# Designing a minibinder against a bacterial DUF1579 protein

The target is a bacterial protein containing a DUF1579 domain. Its site is a patch of strands and neighbouring loops, with aromatic side chains among polar and charged ones.

Target sequence: MPPVCKRMPNKYKPPPSGPLEHVLPRPCTSGRMSGMANEHEALAVFLGDWSASGTAYGADRQGTEWRSVHSSRWHTGDFFVVQDERANGPFDTMSFLGWDPERETYFSWSIENHGFAREYLVRRDGQVWTFSGETERATITFSADGRTQTHHWEFRPDDAWVTLCDRVATRVD

Starting binder, 66 residues: MTKKEKEIKLKELVKKMPGPWALILRRLAGNNEELLKKLAELAKKYKKGTLTEKEIDELIEIFERK

Here is the predicted structure of the unmutated complex.
Amino acid sequence: MPPVCKRMPNKYKPPPSGPLEHVLPRPCTSGRMSGMANEHEALAVFLGDWSASGTAYGADRQGTEWRSVHSSRWHTGDFFVVQDERANGPFDTMSFLGWDPERETYFSWSIENHGFAREYLVRRDGQVWTFSGETERATITFSADGRTQTHHWEFRPDDAWVTLCDRVATRVD
Amino acid sequence: MTKKEKEIKLKELVKKMPGPWALILRRLAGNNEELLKKLAELAKKYKKGTLTEKEIDELIEIFERK
């Protein structure tokens, strides 16, 4: 009998956290572009404990201090990364990041302690990870040694992209 | 405006400010930490559907100043 908390290795994700099945692409019909499970392994760069600082921007040229810590680990099975973030204010965000082989894309879901949920399509180009929503986006760039992440958050309330936050996260250990 | 009409207006204003709510609330509050604290509580009520009409008026006013 499987343990009460253990998930079967069928890649099932509970529907209450988000509508996985309608965001996942159809199975790839043309074969794999990379021919590997390297897409899941690439997520390992997010793992570990991180401390971040930076600036969150108000509408009138006013910047305020951003401080946060976040911790990322593999979910059981090593397909998805789970991240918990706490930022000053205090704001708690739980996120999931994964590779969807049917859609041939990364994706992310985030839930916040004030009741908001966000979904992003995620693209990797080398050390650069781009998180895209309809009218908001983030770019996370890893340093070559993997010990820093540079975050650039933007939104587009009208026709132009506006910076919401710039921050740098550094590995704690 | 009726309370229902105000609720619709507020929902539209919220949609115009898409992003991580921690960043959106800080953008609205600026350096005013007391306002940030108030906005965090109002955001919870907004999501739970328990805002009073006065609280809806306050949120609309804050969003429209930005």

All structures here are predicted, and every verdict on binding is computed from them rather than measured. Each mutant is made from, and compared with, the best binder so far, called the working design.

## Y46H

Binder Tyr46, in helix 3, rests on target Phe116. What happens with histidine?

Result: The mutant scores about level and is set aside. His46 has no steady contact, and binder Trp21 and Ala22 lose backbone hydrogen bonds to target Glu112, so these contacts seem dispensable.

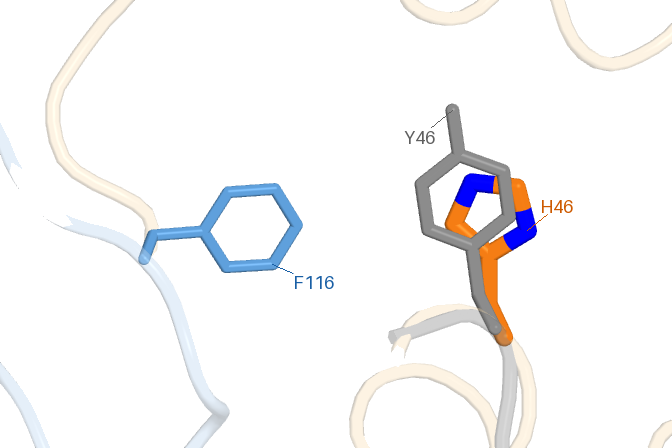
Y46H beside target Phe116, with the old side chain gray, the new one orange and target residues blue. In every panel, a dashed line is a polar contact in that particular model; the text follows the consensus of the predictions, so the two can differ.

## L23M and R26E

In binder helix 2, Leu23 packs against target Trp66, Trp153, Leu164 and Cys165, while Arg26 hydrogen-bonds to target Asn88's backbone. How do methionine and glutamate fare?

Result: A large predicted loss follows, with no reliable placement of the binder. Altered packing, the charge reversal or both could be responsible.

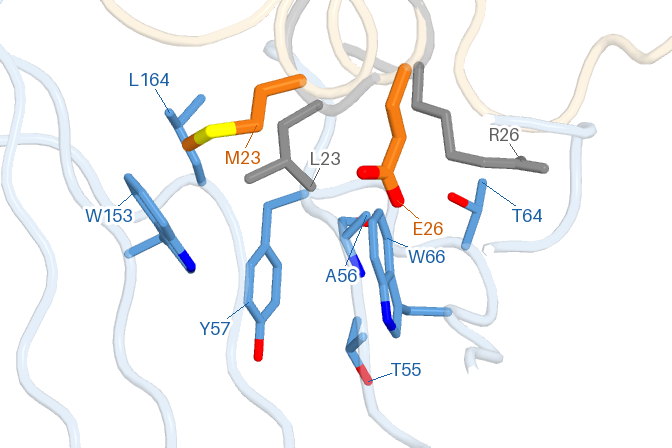
L23M and R26E overlaid on the earlier pose, near target Trp66, Trp153 and Leu164.

## A22L and L25N

Also in helix 2, binder Ala22 touches target Trp66 and Phe91 and bonds to Glu112 through its backbone; binder Leu25 meets target Phe91. What do leucine and asparagine do?

Result: The pair scores far below the working design, and its position is uncertain. Polar asparagine may suit Phe91 poorly, but neither mutation is isolated.

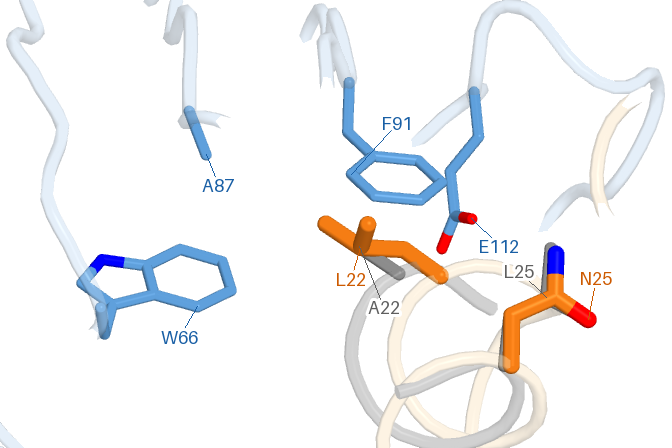
A22L and L25N overlaid on the earlier pose, near target Trp66, Phe91 and Glu112.

## R27Y

Binder Arg27, in helix 2, hydrogen-bonds to the backbone of target Tyr57 and Gly58 and lies against Gly58, Ala59 and Phe155. How does tyrosine compare?

Result: The modelled interaction gets stronger, and R27Y enters the working design. Tyr27 keeps the packing, adds target Leu164 and trades the old bonds for a backbone-to-backbone bond with target Ala59. Binder Asn31 also bonds to target Gln62. A broad ring probably covers this largely nonpolar surface better.

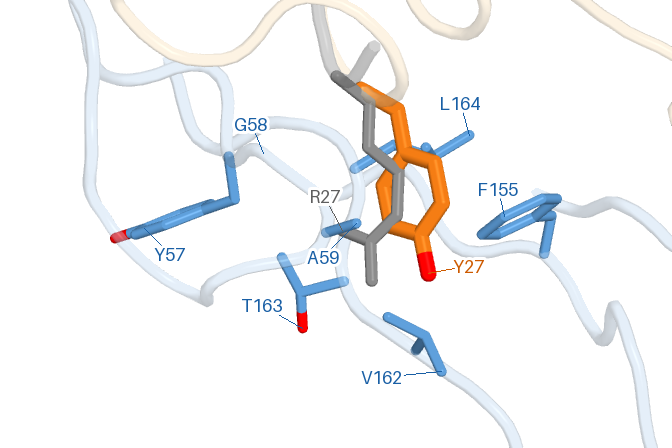
R27Y with target Gly58, Ala59, Phe155 and Leu164.

## L36T

Binder Leu36, in helix 3, leans on target Phe91. What does smaller, more polar threonine change?

Result: The prediction hardly moves, and leucine stays. Thr36 only grazes Phe91, suggesting this contact contributes little.

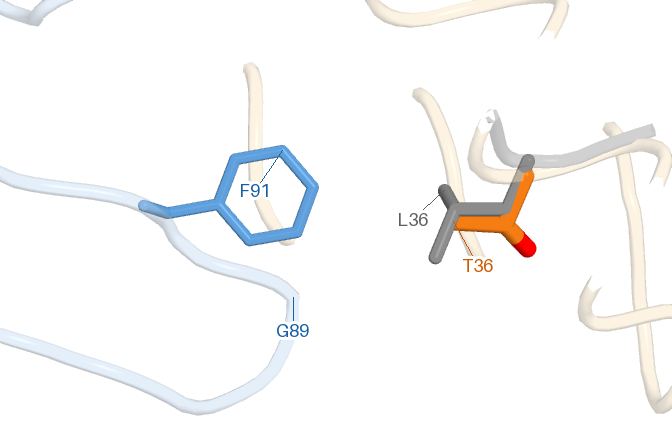
L36T with target Gly89 and Phe91.

## Y27M

Binder Tyr27 covers target Gly58, Ala59, Phe155 and Leu164. What if it becomes flexible methionine?

Result: This mutation is expected to hurt. Met27 keeps the backbone bond but misses Leu164, and binder Met17 leaves target Phe155. A slender chain probably covers less than a ring.

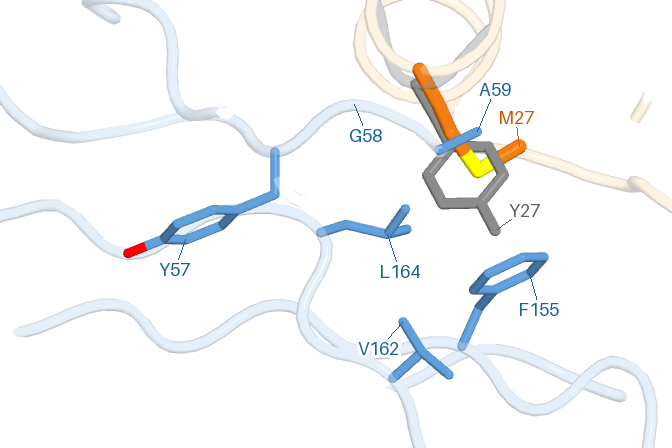
Y27M with target Gly58, Ala59, Phe155 and Leu164.

## L23N

Binder Leu23 sits among target Trp66, Trp153, Leu164 and Cys165. How does similarly sized, polar asparagine fare?

Result: The mutant scores below the working design. Asn23 hydrogen-bonds to target Arg167 but packs only against Leu164. The bond apparently cannot repay the lost hydrophobic contact.

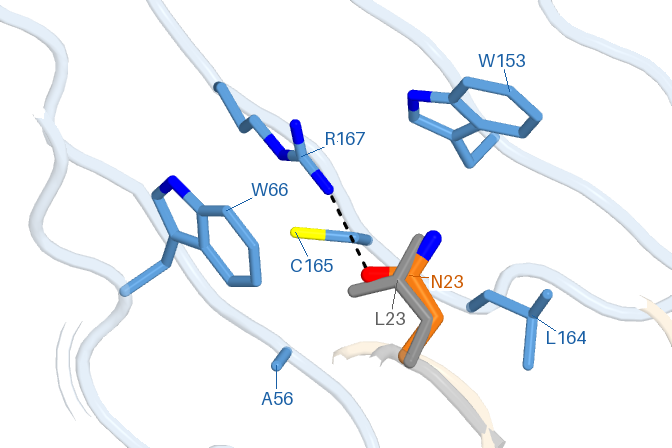
L23N with target Trp66, Trp153, Leu164 and Arg167.

## A22Y

Binder Ala22 now touches target Phe91 and bonds to Glu112 through its backbone. What does a tyrosine ring do here?

Result: Predicted binding is essentially unchanged, so alanine stays. Tyr22 keeps those contacts, packs against target Trp66 and Glu112, and hydrogen-bonds to Arg167. There is evidently room, though the extra contacts bring no clear benefit.

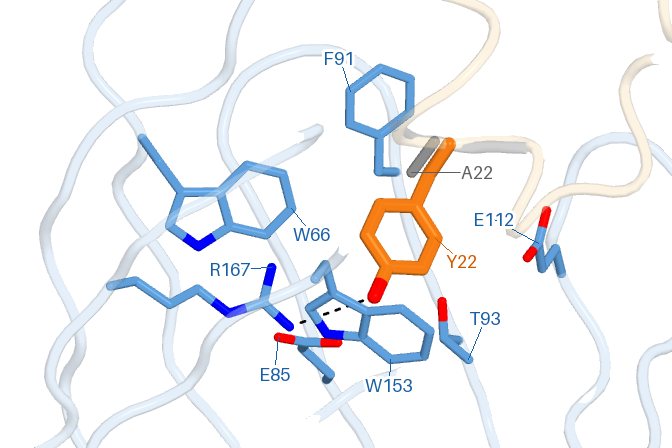
A22Y with target Trp66, Phe91, Glu112 and Arg167.

## G30Y

Binder Gly30, in the loop after helix 2, brushes target Gly58 and Thr64. What happens with tyrosine?

Result: The predicted loss is large, and no dependable binding position emerges. The ring may crowd the target, or the loop may need glycine's backbone freedom.

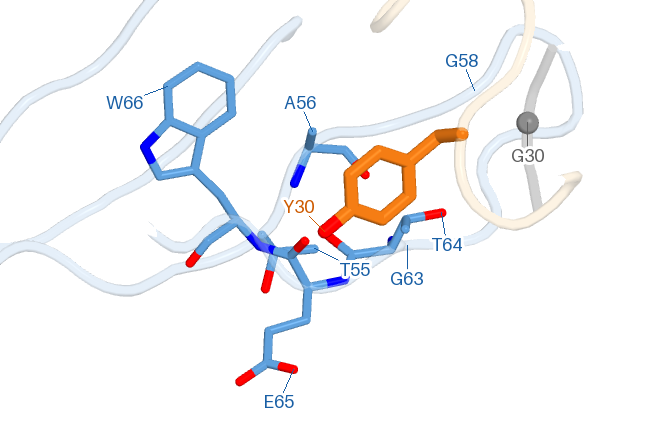
G30Y overlaid on the earlier pose, near target Gly58 and Thr64.

## L23F and E33Y

Binder Leu23 fills the target pocket at Trp66 and Trp153, while binder Glu33, in helix 3, skims target Thr64. How do two aromatic replacements fare?

Result: The modelled interaction gets weaker. Phe23 keeps leucine's partners, Tyr33 makes no lasting contact, and binder Arg26 gains contacts with target Trp66 and Asn88. These changes do not explain the decline.

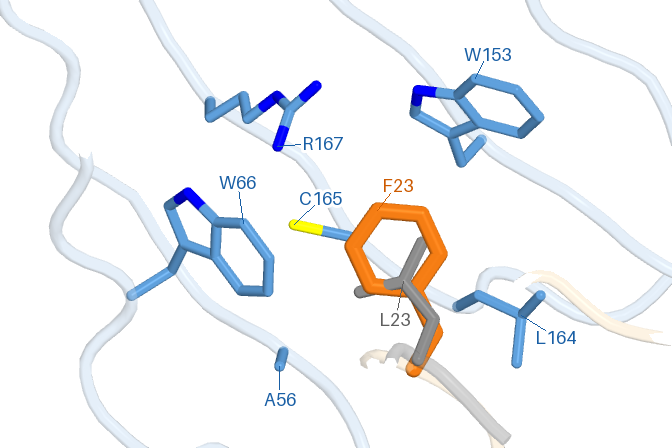
L23F with target Trp66, Trp153, Leu164 and Cys165.

## Y27R and N31D

Binder Tyr27 spans target Gly58, Ala59, Phe155 and Leu164; binder Asn31, in a loop, hydrogen-bonds to target Gln62 and Thr64. What do arginine and aspartate bring?

Result: Together they are expected to hurt. Arg27 regains its old bonds but loses Leu164 and the Ala59 bond, while Asp31 holds only Thr64. Undoing R27Y may suffice to explain this.

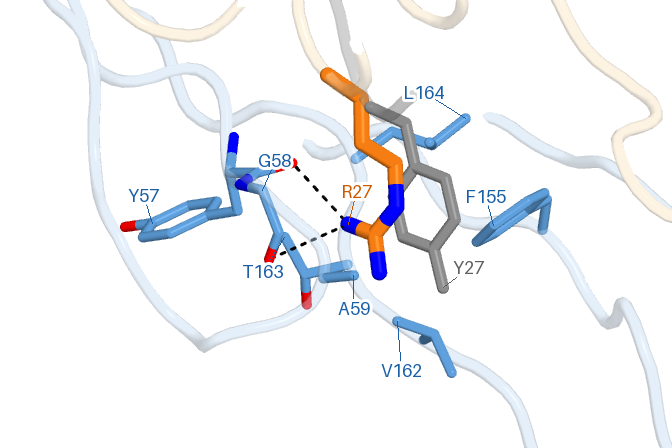
Y27R with target Tyr57, Gly58, Ala59 and Phe155.

## L23W

Binder Leu23 contacts target Trp66, Trp153, Leu164 and Cys165. How does bulky tryptophan compare?

Result: It brings a predicted loss. Trp23 keeps only Trp153 and Leu164, and the binder loop from Met17 to Pro20 rearranges its contacts. The ring is probably too large to settle as leucine does.

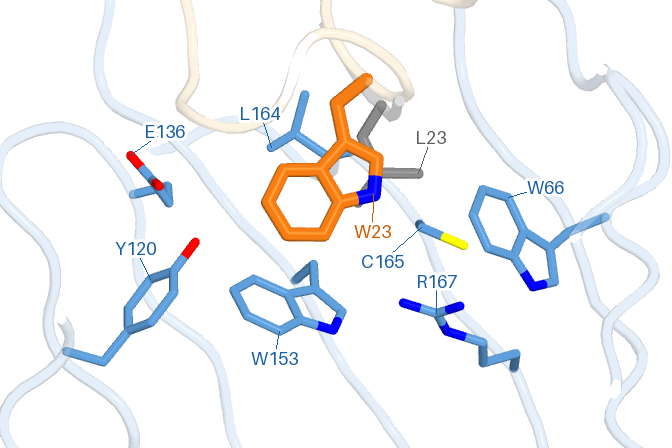
L23W with target Trp66, Trp153, Leu164 and Cys165.

## N31L

Binder Asn31 hydrogen-bonds to target Gln62 and Thr64. What if nonpolar leucine takes its place?

Result: The mutant scores lower. Leu31 touches both residues, but its side chain cannot hydrogen-bond, which these polar partners likely favor.

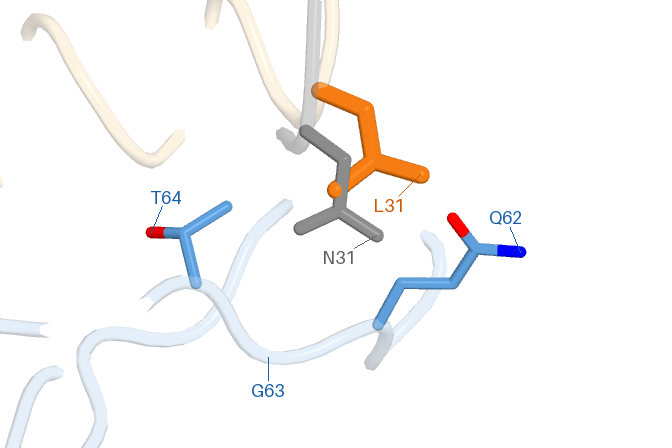
N31L with target Gln62 and Thr64.

## Y27L

Binder Tyr27 lies over target Gly58, Ala59, Phe155 and Leu164. How does branched leucine do?

Result: The modelled interaction weakens, although Leu27 keeps every partner and the backbone bond. Binder Met17 loses target Phe155, and binder Ile24 loses target Leu164, so the ring may also support neighbouring packing.

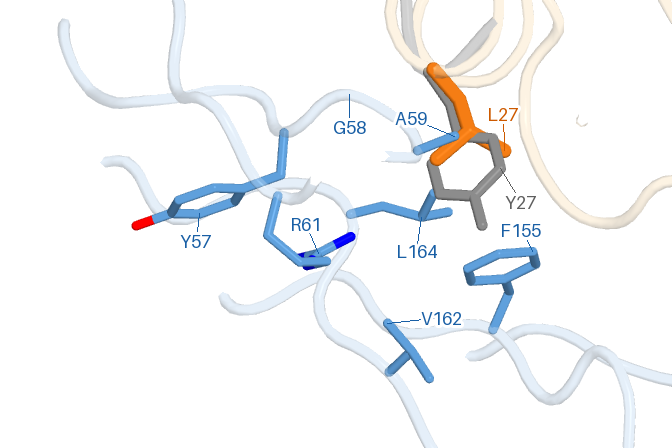
Y27L with target Gly58, Ala59, Phe155 and Leu164.

## Y27R and K44I

Binder Tyr27 reaches from target Gly58 to Leu164, and binder Lys44, in helix 3, rests on target His114. What follows with arginine and isoleucine?

Result: This pair scores below the working design. Ile44 still touches His114, but Arg27 misses Leu164 and binder Asn31 loses target Gln62. Removing tyrosine is again a plausible cause, though not isolated.

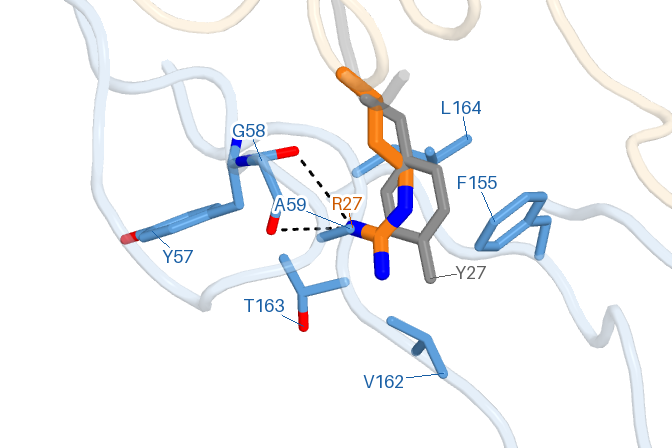
Y27R with target Gly58, Ala59, Phe155 and Leu164.

## P20I

Binder Pro20, just before helix 2, packs against target Trp153. What does isoleucine change?

Result: The mutation is expected to help and joins the working design. Ile20 keeps Trp153, adds target Arg118 and forms a backbone hydrogen bond to target Glu136, while nearby contacts shuffle. Unlike proline, isoleucine has a backbone NH to donate, which probably contributes alongside its packing.

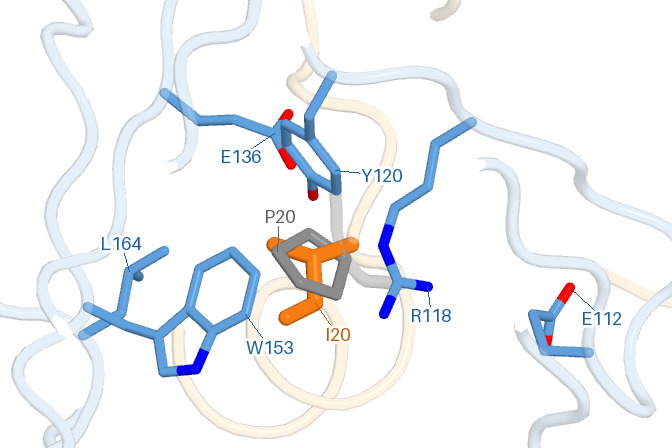
P20I with target Arg118, Glu136 and Trp153.

## K15E and W21I

Binder Lys15, in helix 1, has no steady contact; binder Trp21, in helix 2, packs against target Phe116. How do glutamate and isoleucine fare?

Result: A predicted gain carries both forward. Glu15 remains free, and Ile21 touches target Glu112 as well as Phe116, although contacts with target His114 and Thr64 lapse elsewhere. Isoleucine may fit more snugly, but the charge change could also matter.

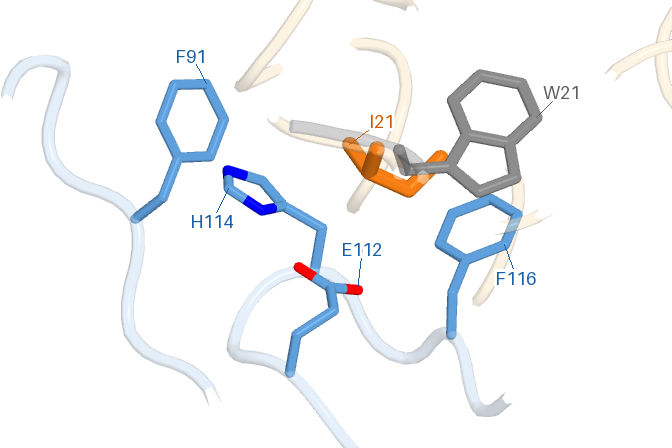
W21I with target Glu112 and Phe116.

## L25F and A40G

Binder Leu25 meets target Phe91, and binder Ala40, in helix 3, grazes target His114. What do phenylalanine and glycine do?

Result: The mutant scores above the working design and replaces it. Phe25 spans Phe91 and His114, Gly40 still only grazes His114, and binder Val14 and Met17 reach target Phe116. The ring may bridge its aromatic partners while glycine makes room, so the credit cannot be split.

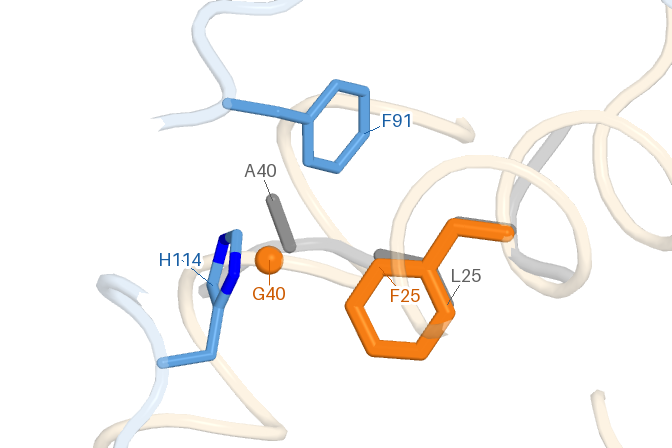
L25F and A40G with target Phe91 and His114.

## I20A and L36M

Binder Ile20 packs against target Glu136 and Trp153 and bonds to Glu136 through its backbone; binder Leu36 touches target Phe91. How do alanine and methionine compare?

Result: The modelled interaction gets much weaker, and the binder shifts. Ala20 now meets target Phe116, and Met36 brushes target Gly89. Since L36T made little difference, losing isoleucine's bulk is the likelier cause, though unproven.

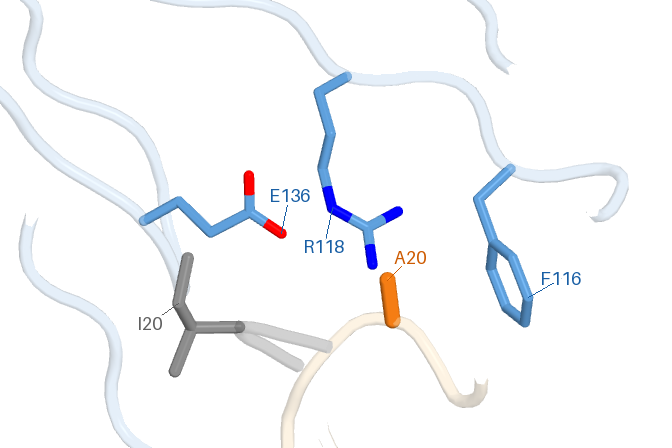
I20A near target Phe116, Arg118 and Glu136, with the old binder overlaid on the new pose.

## The final design

The best design carries K15E, P20I, W21I, L25F, R27Y and A40G. It scores far above the start, and its interface is predicted with confidence.

Final sequence: MTKKEKEIKLKELVEKMPGIIALIFRYLAGNNEELLKKLGELAKKYKKGTLTEKEIDELIEIFERK

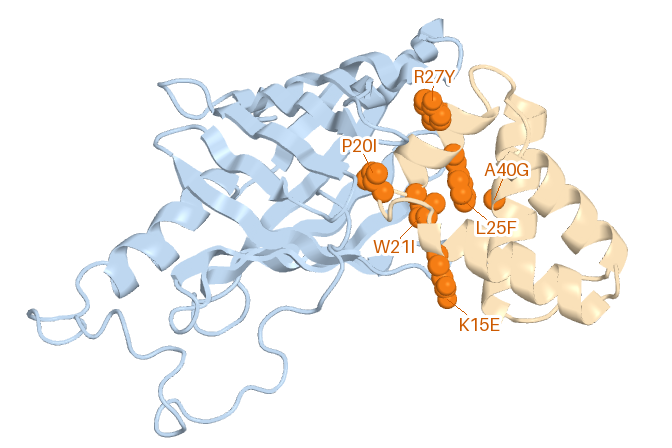
The final complex, with the target pale blue, the binder pale orange and mutated side chains as orange spheres.

## What this target wants

The predictions favor an interface carried by binder helix 2 and its flanking loops. At binder position 23, leucine suits the target pocket of Trp66, Trp153, Leu164 and Cys165. At 27, tyrosine best covers target Gly58, Ala59, Phe155 and Leu164. Position 20 favors isoleucine, packing against target Trp153 with its backbone bonded to Glu136, and 31 favors a hydrogen-bonding side chain near target Gln62.

Binder Ile21 against target Phe116, and binder Phe25 against target Phe91 and His114, are also favored, though each arrives with a second mutation. Binder positions 22, 36 and 46 tolerate the single changes tried.

The predictions argue against polar or oversized side chains at binder position 23, replacing Tyr27, bulk at Gly30 and a nonpolar residue at 31; shrinking Ile20 also looks risky.